A phenylalanine sitting in a loop next to a helix was the most distinctive residue of this site, on a phasin domain-containing protein from Nitrospira. The binder was a 123-residue nanobody, numbered here sequentially rather than by an antibody scheme. Every structure and verdict below came from computation, with no affinity measured.

Target sequence: MAETGLSAATMIDQQVKELDAIATRTIQDFNTTLGTERMGQWKIRTVALLQQHAGQSAADELARKTPGMAFTNDLIEEFTDEVETYRSYLVTLAKRIRAAAPPAAG

Starting nanobody: EVQLLESGGGLVQPGGSLRLSCAASGFTISGSYMSWVRQAPGKGPEWVSGIVGLPAFTYYADSVKGRFTISRDNSKNTLYLQMNSLRAEDTAVYYCARVRSGGTPESIEILYRGQGTLVTVSS

Folding the sequences together gives this model.
């Protein structure tokens, strides 16, 4: 069944909360190997959810976002840069979906 | 030129509070892993707290969790440490630092730091 734009935006908000939780744990625990693995699994799930609820174009756009290969000794900054990349796309997408939705019936 | 200028240290009784400030110039703190590092008399440096990312994610050493709060004001390029419920063992010189990490606490490397501000907790 087709979903409303508001339902898709709510799902996106939930995926942003899950990403934030992964990042919080990673920074507190200093385990970027596990954090990156968890973010990879989260990305796979989130692409699938976007495909189901927000459309193929949104799913493809998130899927195409990958960090470039960077050789650096600052793995925490690399991790948080990747988080910000996905997070900023999803936050903007949710705002765009909400802006296109009809006003709430009042 | 990179500069980090700490302020807010002083003498305070146990149980008291202090707020440290660090004005940064020569780089943008919002894009950096910023930390507070302290060095107590006769001891090596201890990494107390860190803040990184947009939105910010934070780290606290077990010895200060629940008592200290790191924050930053990106519009003022300023890092803060709110220290509550201070104890004698918190006595140290506190340094504001930009750090680099290889993903473990043992891999923390200080890239820049200020001159420090002395915090003395004594009755």

In the starting model, that phenylalanine, the target's Phe30, was surrounded by the binder's Tyr33, Trp47, Tyr59, Pro105 and Ile108. CDR2 lay against the target's helices, while CDR3 reached its Asn73 to Ile76 stretch. Each variant was made from, and compared with, the best design so far, the incumbent.

Y33L changed a CDR1 tyrosine that rested against the target's Phe30 and Ile76 and made a backbone hydrogen bond to Glu77. In this variant, predicted recognition of the target improved, and it became the incumbent. Leucine kept the Ile76 contact and the hydrogen bond, while the binder's Ser101 now met Phe30. A smaller hydrophobic side chain may have let the neighbouring residues settle more comfortably.

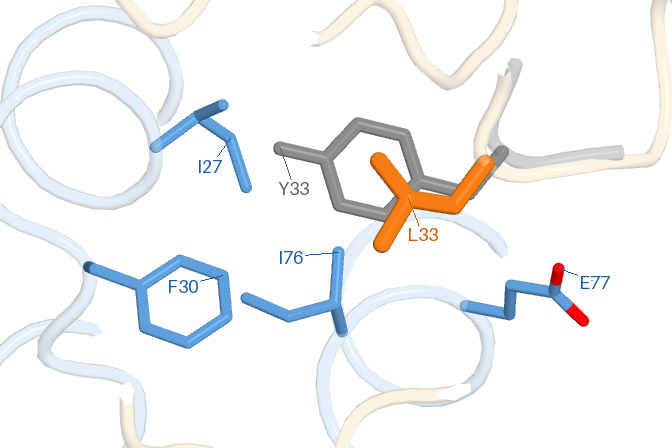
Y33L is shown with the old side chain in gray, the new one in orange, and target residues Ile27, Phe30, Ile76 and Glu77 in blue. Each close-up shows one of several predicted models, with close polar atoms joined by dashes; the text counts only contacts that most of the models share.

P55N replaced a CDR2 proline that leaned on the target's Arg87. With it, the binder was predicted to bind far less tightly, and could not be placed reliably on the target. Proline restricts the backbone, so a flexible, polar asparagine may have cost the loop its shape as well as that contact.

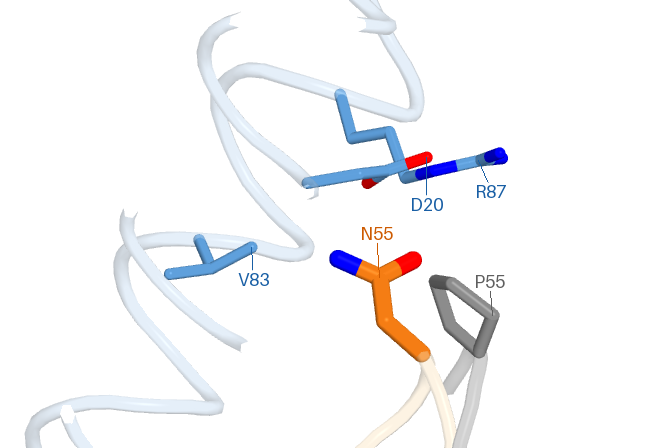
P55N is overlaid on the earlier pose, near target residues Asp20, Val83 and Arg87.

S32N and G53N came together, at a CDR1 serine that grazed the target's Glu77 and a CDR2 glycine that just reached Thr80. Once both were made, the binder was expected to grip much more loosely than the incumbent. No dependable binding arrangement emerged. There may have been too little room for asparagine at position 53, though neither change was tested alone.

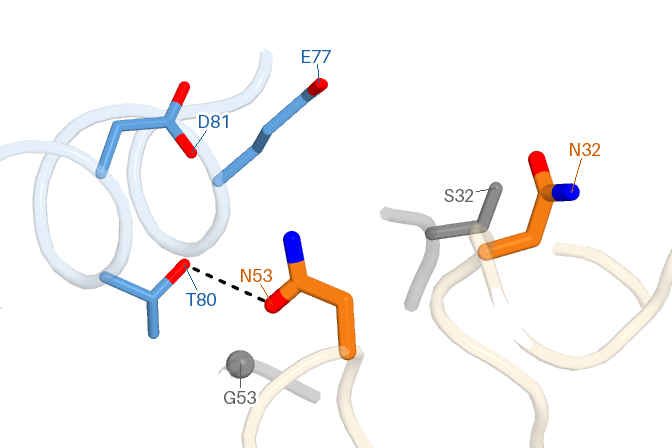
G53N and S32N appear with target residues Glu77, Thr80 and Asp81.

G53S put a serine at that same spot beside Thr80, while Y59G removed a CDR2 ring that, in this incumbent, only brushed the target's Ile27 and Gln28. Carrying both, the binder formed a far weaker predicted interaction, with no trustworthy model of the complex. Crowding at 53 was again plausible, but so was a loss of support where the tyrosine had been.

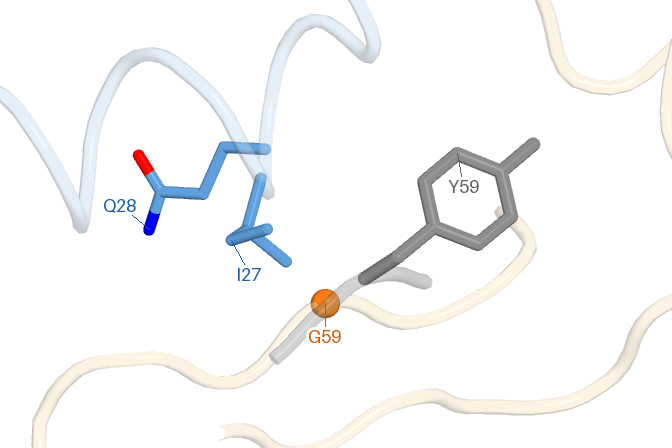
Y59G is drawn beside target residues Ile27 and Gln28.

L33P changed the leucine that contacted the target's Ile76 and bonded through its backbone to Glu77, and I108R changed a CDR3 isoleucine lying against Phe30. This binder was predicted to underperform the incumbent by a wide margin, and its position was uncertain. Either change could have been responsible: proline has no backbone NH to donate, and arginine would bring a charge into a hydrophobic cluster.

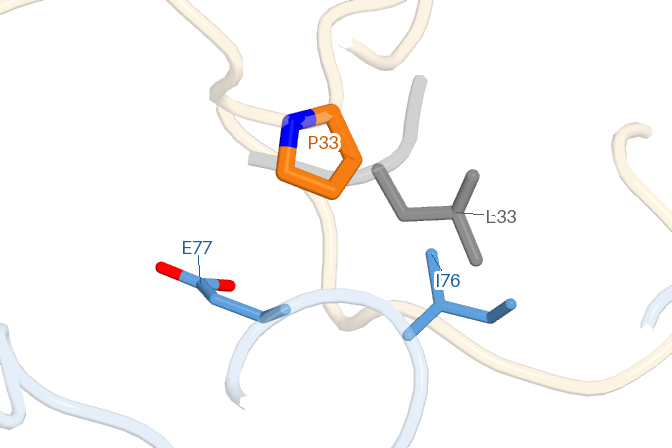
L33P is seen with target residues Ile76 and Glu77.

S101N altered a CDR3 serine that touched the target's Phe30 and Ile76 and hydrogen-bonded to Asp74 through both backbone and side chain. In this variant, modelled recognition was poorer than in the incumbent. Asparagine retained the packing and the backbone bond, and added a backbone pairing with Leu75, but the side-chain bond to Asp74 disappeared. Serine's short hydroxyl probably suited that carboxylate better.

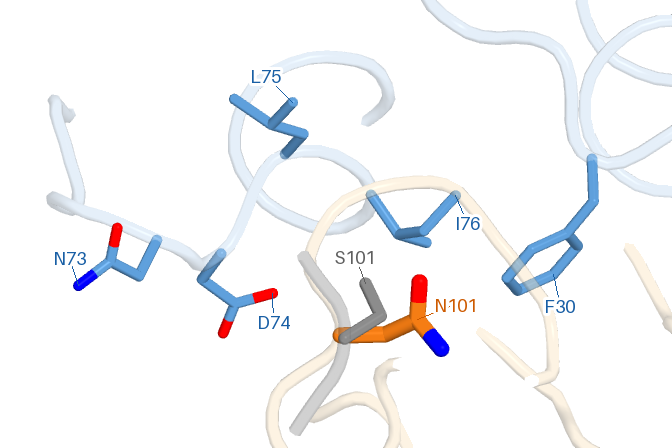
S101N sits among target residues Phe30, Asn73, Asp74, Leu75 and Ile76.

T58Q changed a CDR2 threonine at the fringe of the target's Ile27 and Gln28, and P105I changed a CDR3 proline against Phe30. With these, the binder appeared in the prediction to bind more tightly, so both joined Y33L in the incumbent. Gln58 remained peripheral, Ile105 stayed on Phe30, and the binder's Gly103 gained a backbone-to-backbone hydrogen bond with the target's Thr32. Removing proline may have freed CDR3 to make that bond, but the credit belonged to the pair.

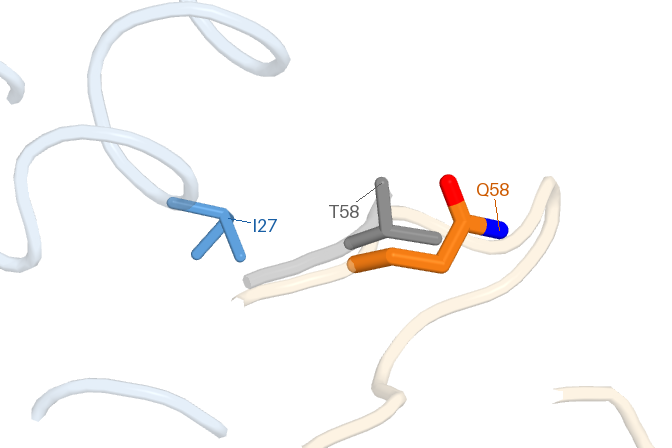
T58Q is pictured next to the target's Ile27.

R98Y replaced an arginine at the base of CDR3 that made only glancing contact with the target's Glu77. Once it was made, the computed grip was far looser than the incumbent's. Tyrosine found no lasting contact, and the binder shifted. Its Leu33 met Ile27 and lost the bond to Glu77, its Trp47 met Thr24 and Gln28, and its Val52 left Ile27 and Ile76. The positive charge near Glu77 may have helped hold the whole interface in register.

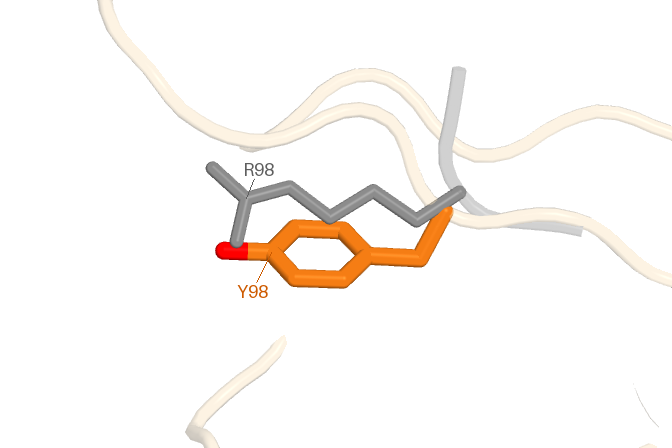
R98Y is shown with the old binder superimposed on the new pose.

V52E changed a CDR2 valine nestled among the target's Ile27, Ile76 and Thr80, while I105F changed the isoleucine on Phe30. Carrying both, the binder had a much weaker predicted interaction and no well-defined placement. Burying a carboxylate between two isoleucines seemed the likelier problem, although the bulkier ring at 105 could also have contributed.

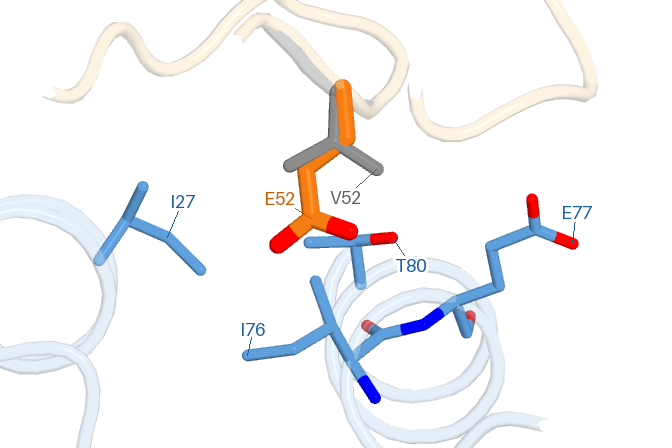
V52E is laid onto the earlier pose, with target residues Ile27, Ile76, Glu77 and Thr80.

F57M replaced a CDR2 ring lying across the target's Ala23, Thr24 and Ile27, and G103K replaced the glycine bonded to Thr32. This binder fell far short of the incumbent in predicted binding. The complex was too uncertain to read contacts from. Methionine may have covered the helix less well, and lysine may have disfavoured a turn that glycine allowed.

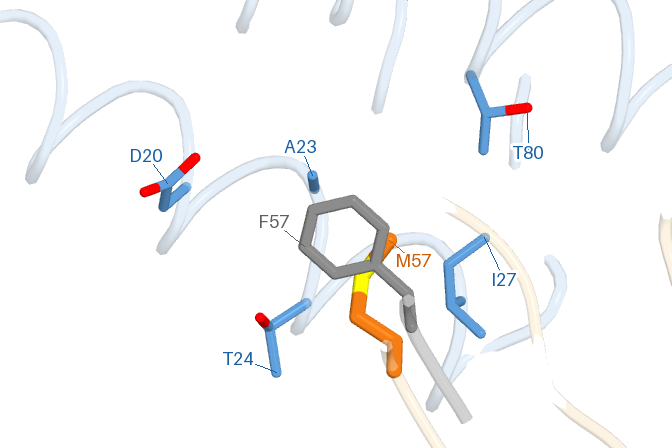
F57M appears with target residues Asp20, Ala23, Thr24, Ile27 and Thr80.

S32K changed the CDR1 serine at the edge of the target's Glu77. In this variant, predicted recognition improved over the incumbent, and the change was carried forward. Lysine itself still only skimmed Glu77, but the binder's Leu33 now packed against that glutamate, and its framework Tyr60 gained a backbone hydrogen bond to Gln28. A positive charge near an acidic surface could have helped without forming a close ion pair.

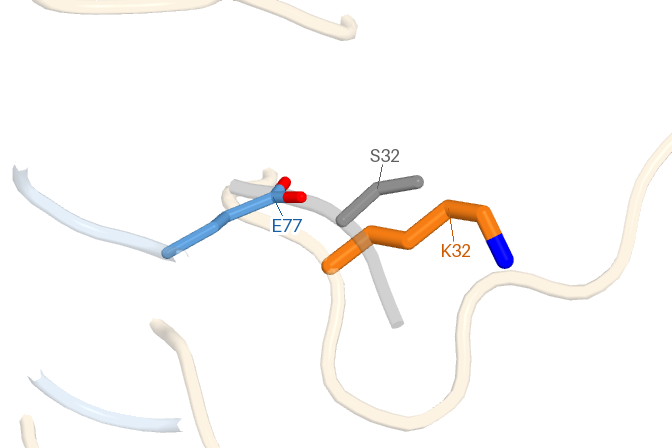
S32K is drawn alongside the target's Glu77.

Q58T restored threonine where glutamine lightly touched the target's Ile27 and Gln28, and G102V changed a CDR3 glycine that grazed Leu75. With both, the binder was predicted to bind much less tightly. Neither new residue held a consistent contact. The binder's Tyr59 and Tyr60 lost their hold on Gln28, and Gly103 lost its bond to Thr32. Each change may have disturbed its own neighbours, with branched valine a plausible strain on the glycine-rich turn.

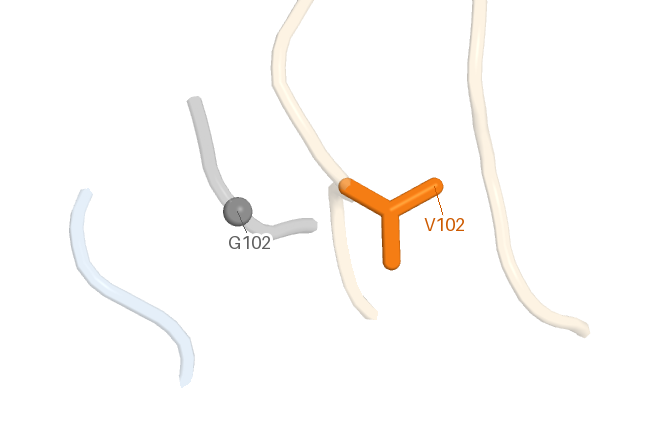
G102V is viewed with the old binder placed onto the new pose.

F57M was then made alone, at a ring that now contacted the target's Ala23, Thr24, Ile27 and Val83. Once it was made, the expected grip was far looser than the incumbent's. Methionine kept the first helix but missed Val83, while the binder's Tyr59 came off Ile27 and Gln28, and Tyr60 lost its bond. The broad, rigid ring probably bridged the two helices and steadied the adjoining strand. This change might therefore have been enough to explain the earlier result with G103K.

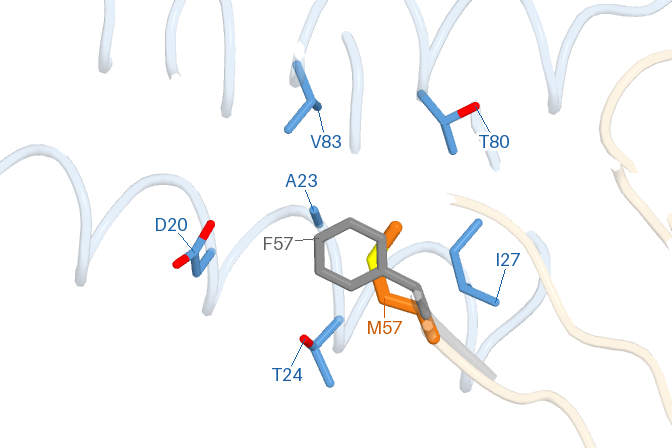
F57M is shown against target residues Asp20, Ala23, Thr24, Ile27, Thr80 and Val83.

L54Y replaced a CDR2 leucine resting on the target's Glu84. Carrying it, the binder formed a weaker modelled interaction than the incumbent. Tyrosine still met Glu84, but the binder's Tyr59 lost contact with Ile27. The larger ring may have nudged CDR2 out of its preferred fit.

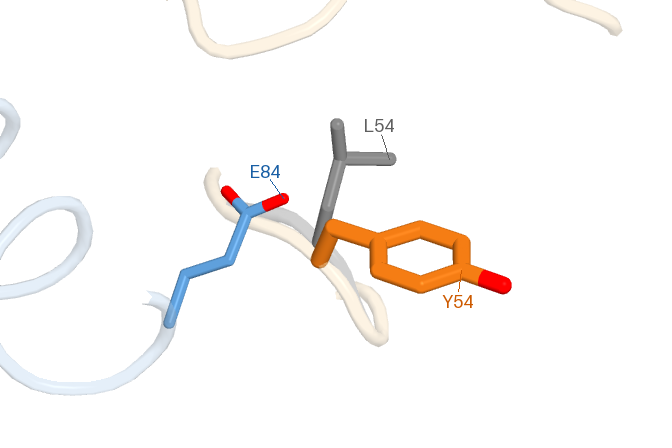
L54Y is seen beside the target's Glu84.

V99I lengthened a CDR3 valine in marginal contact with the target's Asp74 and Glu77. This binder roughly matched the incumbent in predicted binding, and valine was retained. Isoleucine only brushed Glu77. The binder's Ser101 gained a backbone bond with Ile76, while Tyr59 and Tyr60 lost their Gln28 contacts, so the gain and losses may have cancelled.

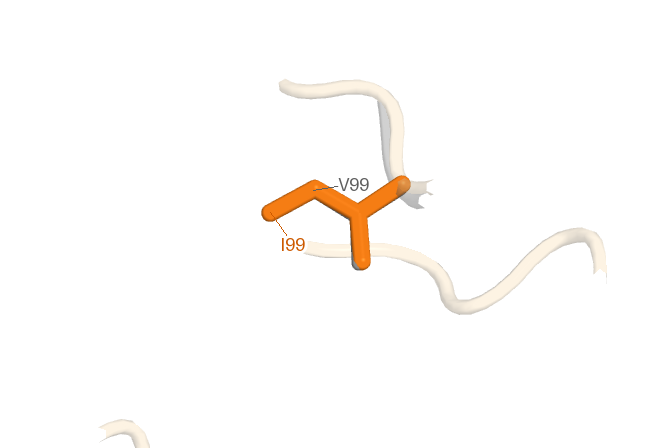
V99I is shown in close-up.

L33T changed the leucine that by now lay against the target's Phe30, Ile76 and Glu77, with its backbone bond to Glu77 intact. In this variant, computed recognition was far poorer than in the incumbent. Threonine kept that bond and added another to Glu77, but gave up the packing. The binder's Trp47 also left Phe30, and Tyr60 lost its bond to Gln28. An extra polar contact apparently could not replace the hydrophobic bulk that leucine, and less favourably tyrosine, had supplied.

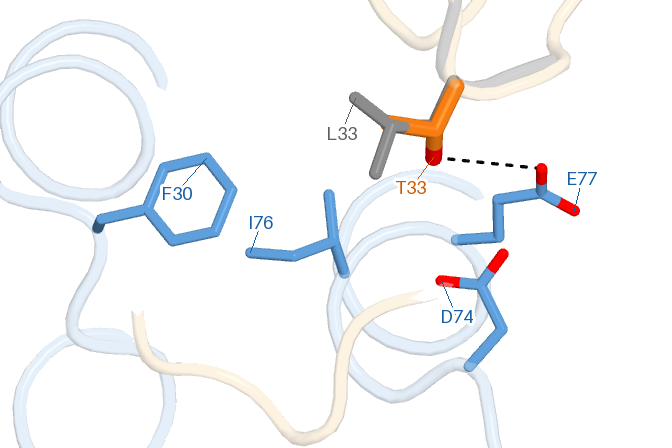
L33T appears with target residues Phe30, Asp74, Ile76 and Glu77.

The best design overall carried S32K, Y33L, T58Q and P105I. It was predicted to bind far better than the start, with a confidently modelled interface.

Final nanobody: EVQLLESGGGLVQPGGSLRLSCAASGFTISGKLMSWVRQAPGKGPEWVSGIVGLPAFQYYADSVKGRFTISRDNSKNTLYLQMNSLRAEDTAVYYCARVRSGGTIESIEILYRGQGTLVTVSS

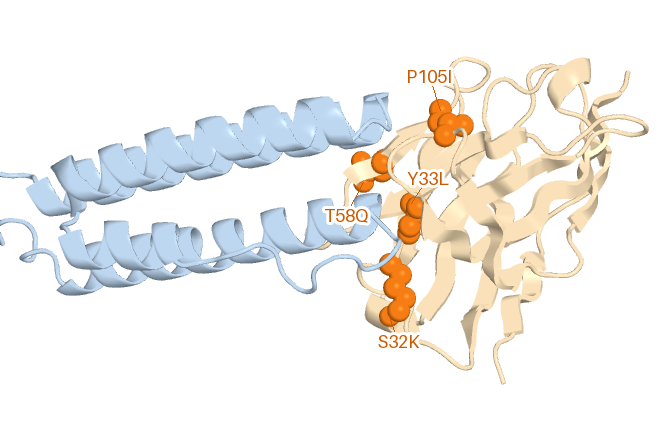
The whole final complex has the target in pale blue, the binder in pale orange, and the side chains that differ from the start as orange spheres.

For this target, the predictions favoured a hydrophobic collar around Phe30, built from the binder's Leu33, Trp47, Tyr59, Ile105 and Ile108, with leucine the best residue tried at 33. Along the helices they favoured a compact nonpolar Val52 between the target's Ile27 and Ile76, an aromatic Phe57 reaching Val83, Leu54 on Glu84 and Pro55 on Arg87. Near the target's Glu77 they preferred positive charge, from Lys32 and from Arg98, which formed a salt bridge with it in the final model. CDR3 fared best with a small Ser101 and glycines at 102 and 103, in a loop that paired with the target's backbone at Leu75 and Thr32.

The clearest things to avoid, on these predictions, were a small polar residue at 33, losing the ring at 57, and giving up Pro55 or Arg98, with lesser penalties for enlarging 54 or 101. Charge at 52 or 108, stripping Tyr59, and adding side chains at 53, 102 or 103 also looked unfavourable, though that evidence came only from paired changes.